# Designing a minibinder against a phage gp6-like head-tail connector protein

Our target was the phage gp6-like head-tail connector protein from Parasutterella.

Target sequence: MNERDSAAEVVTLEELKHHLRVEHDADDDLIQSFGLAAAEYAEHICDRQIVRRDDSLAVCDSISDVPASIKTWIKLYVTDLYERRSLTEGGEFKIRNYDHLLDRWIIYDRIKDHANS

Starting binder sequence: SEKSELEVFEEFLKELKELEEKGEPYEEKFKKAFEKILELIEENPSHSKILSAFGQTLQIHIKIAKKMSEARGKRQFRLFMKFVEKRVEKLKNQ

The predicted pose of the binder on its target:
Amino acid sequence: MNERDSAAEVVTLEELKHHLRVEHDADDDLIQSFGLAAAEYAEHICDRQIVRRDDSLAVCDSISDVPASIKTWIKLYVTDLYERRSLTEGGEFKIRNYDHLLDRWIIYDRIKDHANS
Amino acid sequence: SEKSELEVFEEFLKELKELEEKGEPYEEKFKKAFEKILELIEENPSHSKILSAFGQTLQIHIKIAKKMSEARGKRQFRLFMKFVEKRVEKLKNQ
Repeated sequence: MNERDSAAEVVTLEELKHHLRVEHDADDDLIQSFGLAAAEYAEHICDRQIVRRDDSLAVCDSISDVPASIKTWIKLYVTDLYERRSLTEGGEFKIRNYDHLLDRWIIYDRIKDHANS
Repeated sequence: SEKSELEVFEEFLKELKELEEKGEPYEEKFKKAFEKILELIEENPSHSKILSAFGQTLQIHIKIAKKMSEARGKRQFRLFMKFVEKRVEKLKNQ
């Protein structure tokens, strides 16, 4: 019973492997971890949960309702990670052409719970 | 002379567990975790690709945890540690 409240597996391992065209199992743990980290990062960028856990402003209530644009963003982000697999490139500072897929889901200037409205 | 992949990831997991138990801020724990993975890469060049991939994942968690509360930093650190634990278990079962 671990209470770690993490983002859902929005794009499954099998969906990611299909997108990456990976047919072996040697990297399954890595690919899944990239997918989960990408989902966490998408929530960070959007400043809201994607699949609701305890956020009234979550994008949706179930994995089946996740917008296709968010799923596509996750797939493309994981592809960048998987193809790079290097710490020497500063890809973190590049503007990703596909980041616009998240734009309509971003909440700007969100009032935090601990701040007076 | 290089360590096996299992030995490398067991050493990394041990470091992460030790860091989690320290009283320093999670920002410092993340910095030390990243320094450790770079050290392991230097010492074990045959495992560089898989270690770099885990380093990329660590960088994502660092980015998410940046300037966050200690509770959110703890969550990100534990998520990453869980991924390392999963790798160790996979390697033990081969």

Every structure and binding outcome here was predicted by computation, and none was measured in an assay.

## Polar contacts with the target's E40 and D29

We began with Q76N, in the binder's fourth helix, and its predicted binding was judged far better than that of the starting design, our first reference. The glutamine had already hydrogen-bonded to the target's E40. Asparagine, one carbon shorter, kept that bond and also nestled against E40, while the binder's T57 gained a hydrogen bond to target S33. The shorter side chain may have let the two surfaces settle together more comfortably. This variant became the reference.

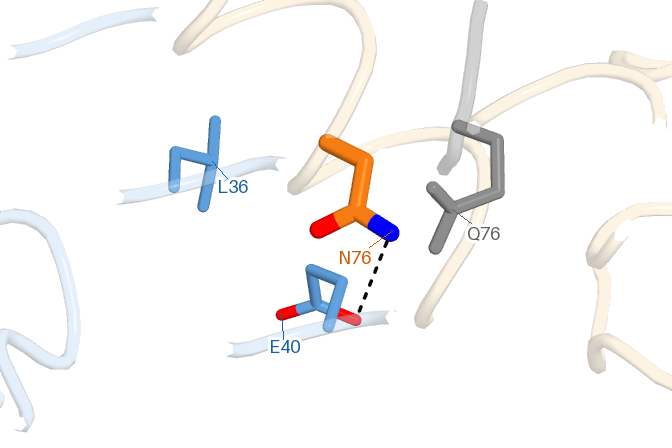
Q76N beside target L36 and E40, with the old side chain in gray, the new one in orange and the target's residues in blue. Dashes in these pictures mark polar contacts in a single prediction; a bond that most other predictions lack is treated as absent in the text.

Next came F54Y, in the third helix, and modelled binding rose. Both rings lay against the target's L30, but the tyrosine hydroxyl added a hydrogen bond to target D29. That bond may have helped in this setting, though contacts shifted elsewhere too. We carried Y54 forward alongside N76.

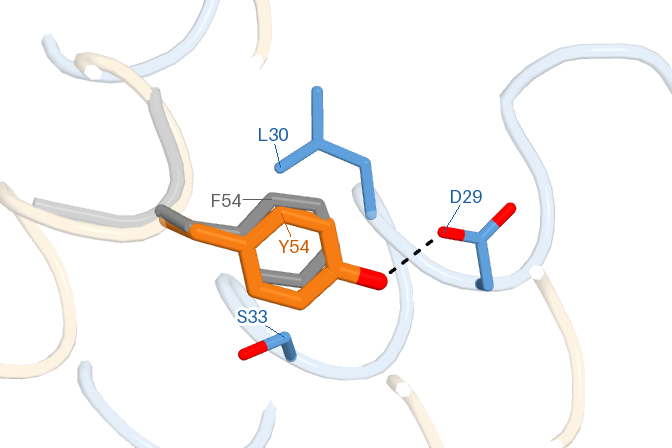
F54Y with target D29, L30 and S33.

## Packing along the target's helix from L30 to H44

Against that reference, A53L/I64R was predicted to make a far poorer binder. The variant could not be placed reliably on the target, so we had only the old contacts of these third-helix residues to reason from. A53 had been tucked against target L30, F34 and R85, and I64 against target E40, Y41 and H44. Leucine may have been too bulky, or arginine a poor substitute for a compact hydrophobic group, but the two effects could not be separated. Neither change was kept.

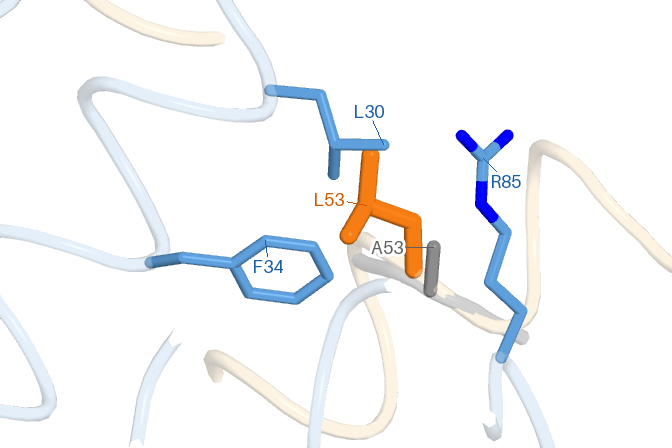
A53L, with the variant laid onto the reference's pose, near target L30, F34 and R85.

The F83L variant was compared with the same reference, and its computed binding was far worse. From the fourth helix, the phenylalanine had spanned target Q32, S33 and L36. Leucine no longer reached L36, and farther along the binder, N76 lost its hydrogen bond to target E40. Being hydrophobic was apparently not enough here: the broad ring probably helped seat the whole helix. F83 stayed.

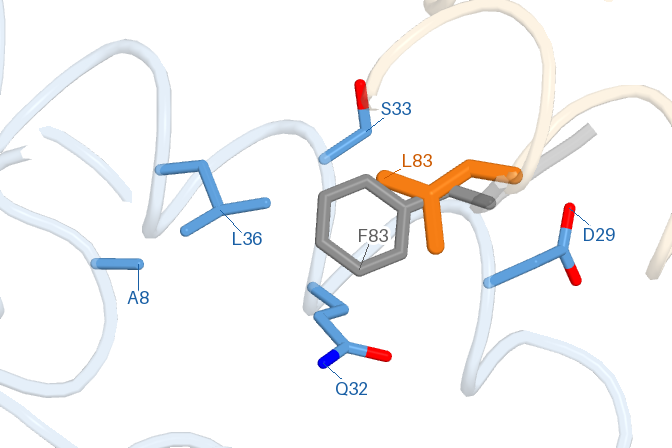
F83L with target A8, D29, Q32, S33 and L36.

## The target's loops at R53 and L87

With R72E, in the fourth helix, modelled binding held about steady. The arginine had formed salt bridges with target E40 and E43. Glutamate instead faced the like charges of target E40 and D54, but found its own salt bridge with target R53. Because this patch offered both signs of charge, the gain may have offset the losses. The reference did not change.

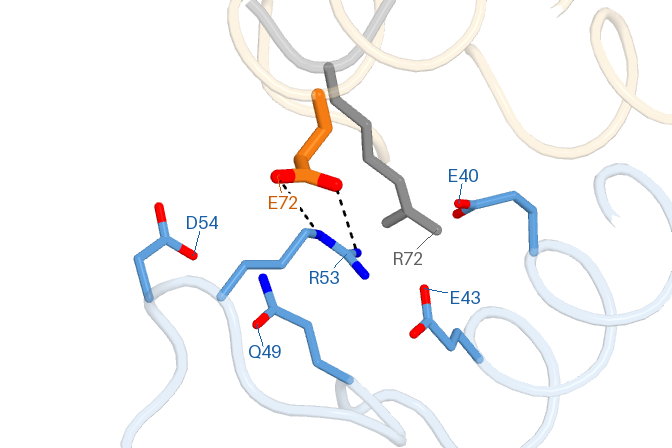
R72E among target E40, E43, Q49, R53 and D54.

L38W, in the second helix, was predicted to leave binding essentially unchanged. Where leucine had only grazed the target's L87, the larger tryptophan rested against it, and the binder's I50 picked up contact with target L30. Covering more of that loop residue seemed to bring little benefit, and we kept L38.

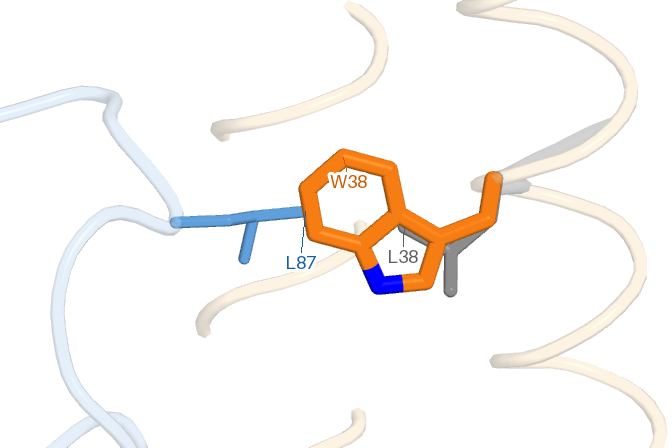
L38W next to target L87.

## The middle of the binder's third helix

When I60R was weighed against the reference, its predicted binding was far worse. Isoleucine had fitted among target A37, Y41, Y77 and L81, a largely hydrophobic cluster. Arginine gave up that packing, hydrogen-bonded to target Y77, touched target F93 and brought its positive charge near target R84. The new contacts presumably could not repay the lost nonpolar fit and the repulsion. I60 remained.

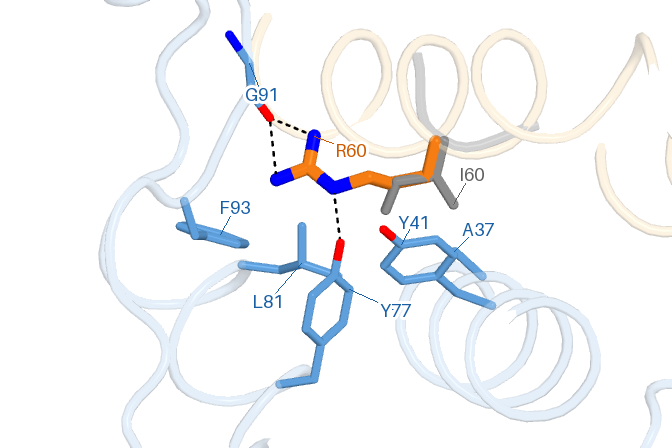
I60R with target A37, Y41, Y77, L81, G91 and F93.

Then came A53G/T57A, and computed binding went up. Both changes removed atoms. A53 had pressed on target L30, F34 and R85, which glycine hardly reached. T57 had contacted target S33, F34 and A37 and hydrogen-bonded to S33, whereas alanine just skimmed them. Meanwhile, the binder's I50 came into contact with target L30. Less bulk on this face may have let the helix lie more easily against the target, even at the cost of a hydrogen bond. We could not credit either change alone, and both entered the new reference.

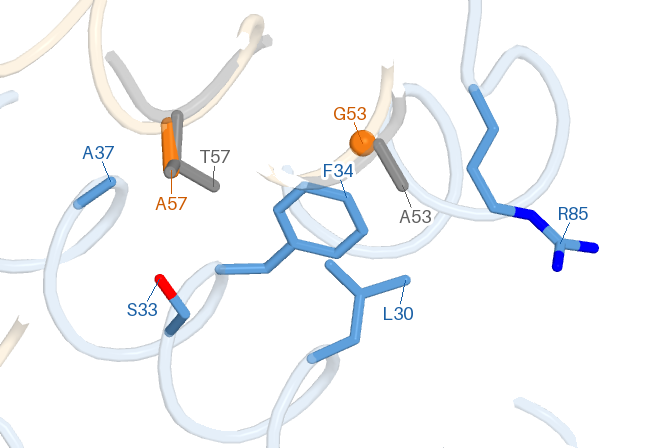
A53G/T57A facing target L30, S33, F34, A37 and R85.

## Around the edges of the interface

K86R/K90R, toward the end of the fourth helix, was expected to bind about as well as the new reference. Position 86 kept its hydrogen bond to target Q32, and position 90 kept both its salt bridge with target D29 and its hydrogen bond to the backbone of target A26. Only the packing shifted a little. Lysine and arginine, both long and positive, seemed to do the same job, so the lysines stayed.

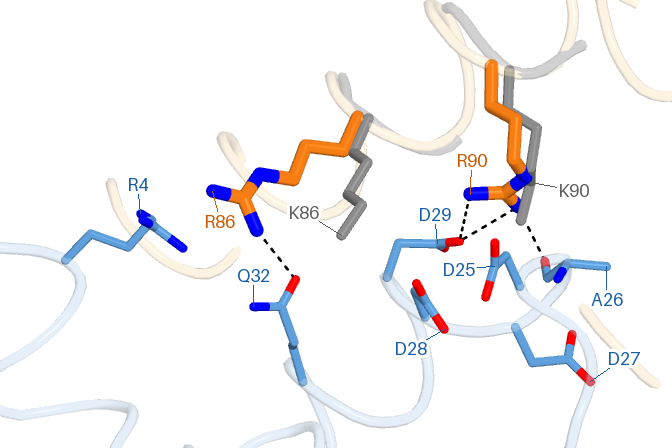
K86R/K90R near target R4, D25 through D29, and Q32.

For K49Y/R75H, predicted binding was judged equivalent to the reference's. In the third helix, tyrosine removed the like-charge pairing of K49 with target R85, kept the packing and added a backbone hydrogen bond there. In the fourth, R75 had formed a salt bridge with target E40 while sitting near the positive target R53, and histidine made no lasting contact. The binder's Q59 gained contacts along the target's L87 loop, but its Q56 lost a hydrogen bond to the backbone of target R85. These trades may have cancelled, and neither change was retained.

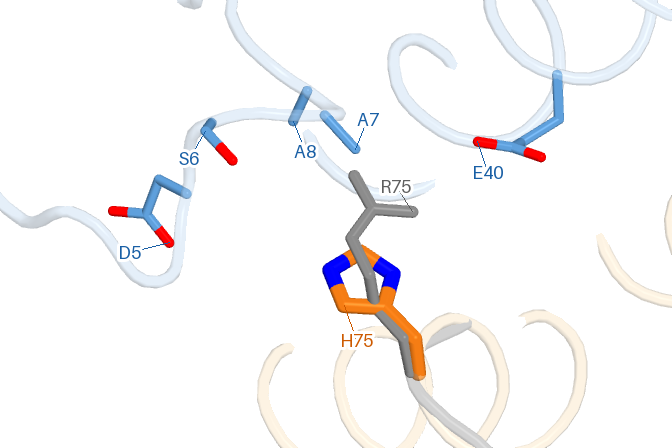
R75H with target D5, S6, A7, A8 and E40.

We moved to K22S/H61L, and modelled binding stayed level. Position 22, in a binder loop, had no persistent contact with the target as either residue. In the third helix, H61 had leaned on target L36 and A37, whereas leucine leaned on target E40, and the binder's Y54 and A57 gained contact with target S33. The packing appeared to be redistributed without net benefit, so the reference stood.

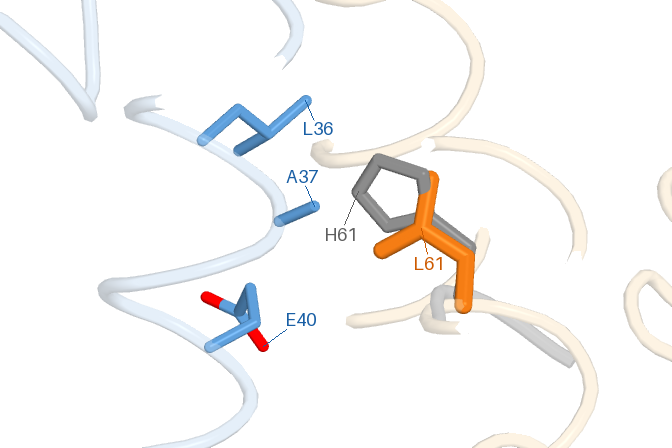
H61L beside target L36, A37 and E40.

I41L, in the second helix, was predicted to make the binder neither better nor poorer. Isoleucine and leucine each only brushed the target's L87, so exchanging these similar side chains probably altered little at the interface. We kept I41.

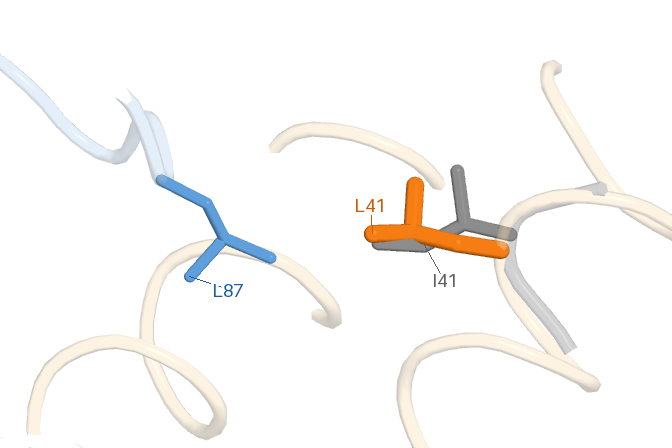
I41L near target L87.

The K63I variant, in the third helix, came out about equal to the reference in computed binding. Lysine had lain against target Y41, while isoleucine made only glancing contact with target Y41 and H44. The lysine's contact was apparently dispensable, and a more hydrophobic residue that scarcely reached the target offered no advantage. K63 stayed.

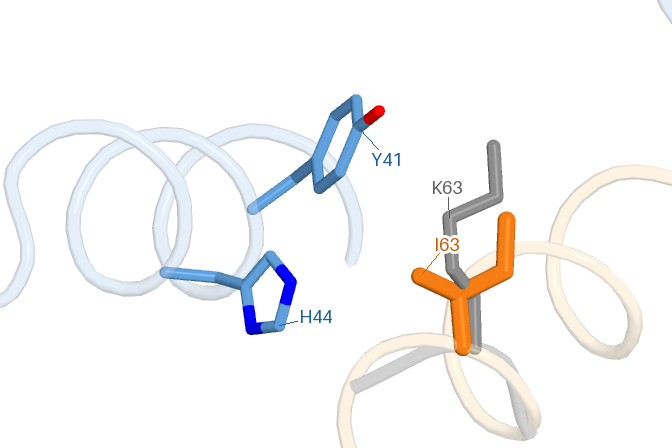
K63I with target Y41 and H44.

Back in the fourth helix, we came to R72N, and modelled binding again held steady. Arginine's salt bridges with target E40 and E43 gave way to hydrogen bonds with target E40 and R53, and the repulsion from R53 disappeared. The binder's K67 also gained a salt bridge with target D47. Positive, negative and neutral residues had now fared alike at position 72, suggesting that this mixed patch could accommodate various polar partners. R72 remained in the reference.

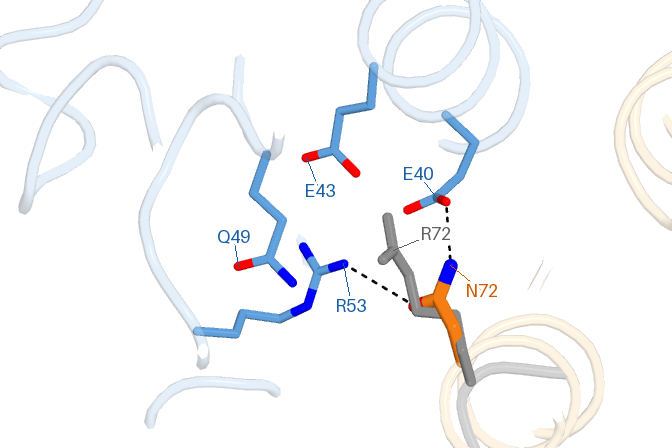
R72N among target E40, E43, Q49 and R53.

## The surfaces around the target's L30 and E40

G53F, in the third helix, was predicted to leave a far poorer binder. Glycine had sat just within reach of target L30, F34 and R85. With phenylalanine, no dependable bound arrangement emerged, so there were no new contacts to inspect. Most likely the ring had no room. This single change also made crowding a more plausible explanation for A53L/I64R, without telling us whether R64 was tolerated. We kept G53.

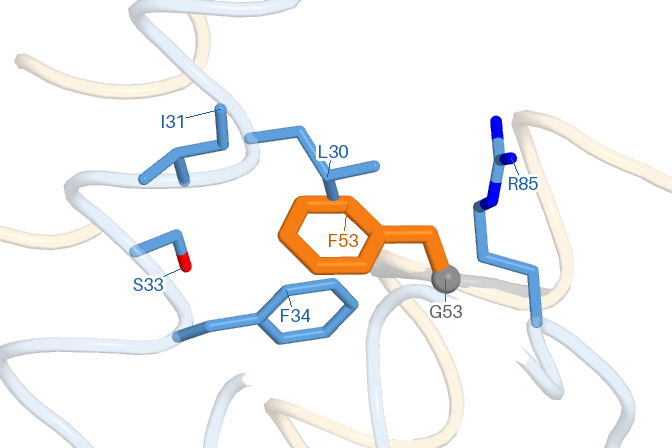
G53F, with the variant laid onto the reference's pose, near target L30, I31, S33, F34 and R85.

N76S, in the fourth helix, was set against the reference, and its predicted binding was judged about the same. Serine preserved the hydrogen bond to target E40 but lost asparagine's packing there. That glutamate also gained a hydrogen bond from binder H61 and lost its salt bridge with binder R72. A short polar side chain thus seemed to matter more than asparagine's particular packing. N76 was retained.

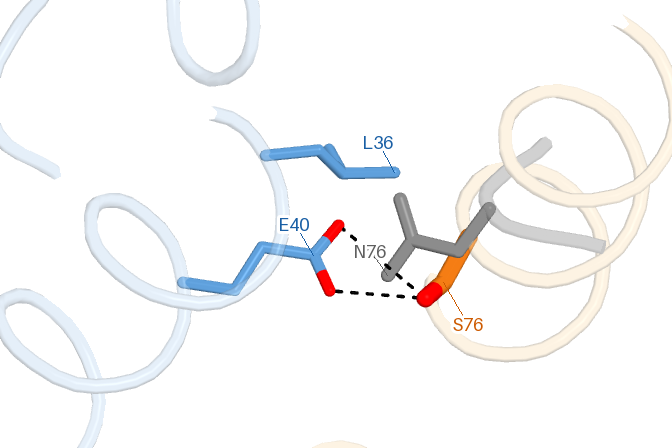
N76S beside target L36 and E40.

Y54F restored the starting residue in the third helix, and computed binding hardly moved. The hydrogen bond to target D29 vanished, but phenylalanine rested against target D29, L30 and S33. Tyrosine had been favored earlier, when the binder still carried A53 and T57. With those neighbors made smaller, the ring may have packed well enough to do without its hydroxyl, an example of how a change's value can depend on its surroundings. The reference kept Y54.

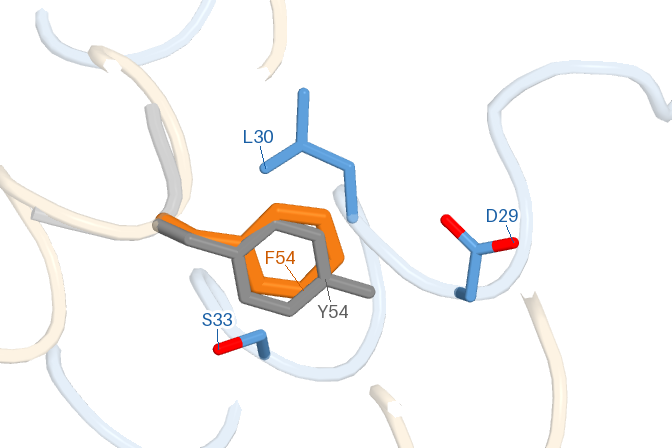
Y54F with target D29, L30 and S33.

Against the reference, F34K/N76Q was predicted to give a poorer binder. The binder's own F34, in its second helix, had contacted target L87, and lysine found no stable partner. Glutamine at position 76 still hydrogen-bonded to target E40 but no longer packed against it. Binder H61 also lost contact with target L36 and A37, and binder K67 with target H44. This agreed with the earlier preference for a short residue at 76, though losing the aromatic contact could also have contributed. Neither change was kept.

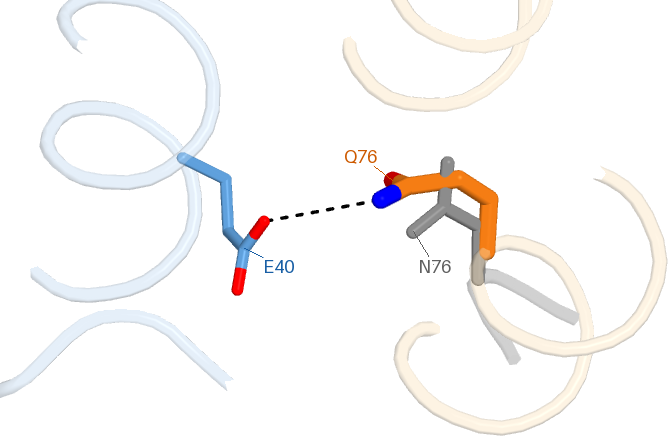
N76Q beside target E40, with the reference binder laid onto the variant's pose.

## The interface as a whole

The best design overall carried A53G/F54Y/T57A/N76 in place of the corresponding starting residues, that is, Q76N followed by F54Y and A53G/T57A. It was predicted to bind far better than the start, and its interface was modelled with confidence.

Final binder sequence: SEKSELEVFEEFLKELKELEEKGEPYEEKFKKAFEKILELIEENPSHSKILSGYGQALQIHIKIAKKMSEARGKRNFRLFMKFVEKRVEKLKNQ

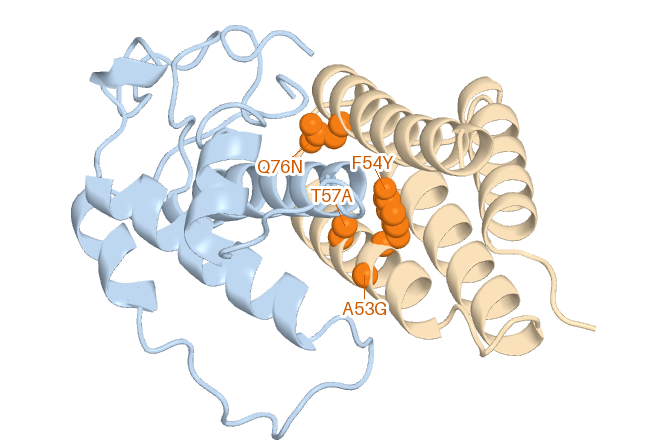
The whole final complex, with the target in pale blue, the binder in pale orange and the side chains that differ from the start as orange spheres.

So what did this target want from a binder? The predictions favored a close fit by the third and fourth helices, supported by hydrophobic I60 among target A37, Y41, Y77 and L81, and by aromatic F83 across target Q32, S33 and L36. They favored very small residues at binder positions 53 and 57, with glycine and alanine tested as a pair, and a short hydrogen-bonding residue at 76, asparagine or serine, facing target E40. With those in place, either tyrosine or phenylalanine served at binder position 54, against target L30.

Around that core, the predictions were permissive. Lysine or arginine suited binder positions 86 and 90 near target Q32 and D29, position 72 accepted either charge or none, and extra bulk toward target L87 brought no clear gain. What they argued against in the binder was bulk at 53, arginine at 60, trading the ring at 83 for leucine, and the longer glutamine at 76.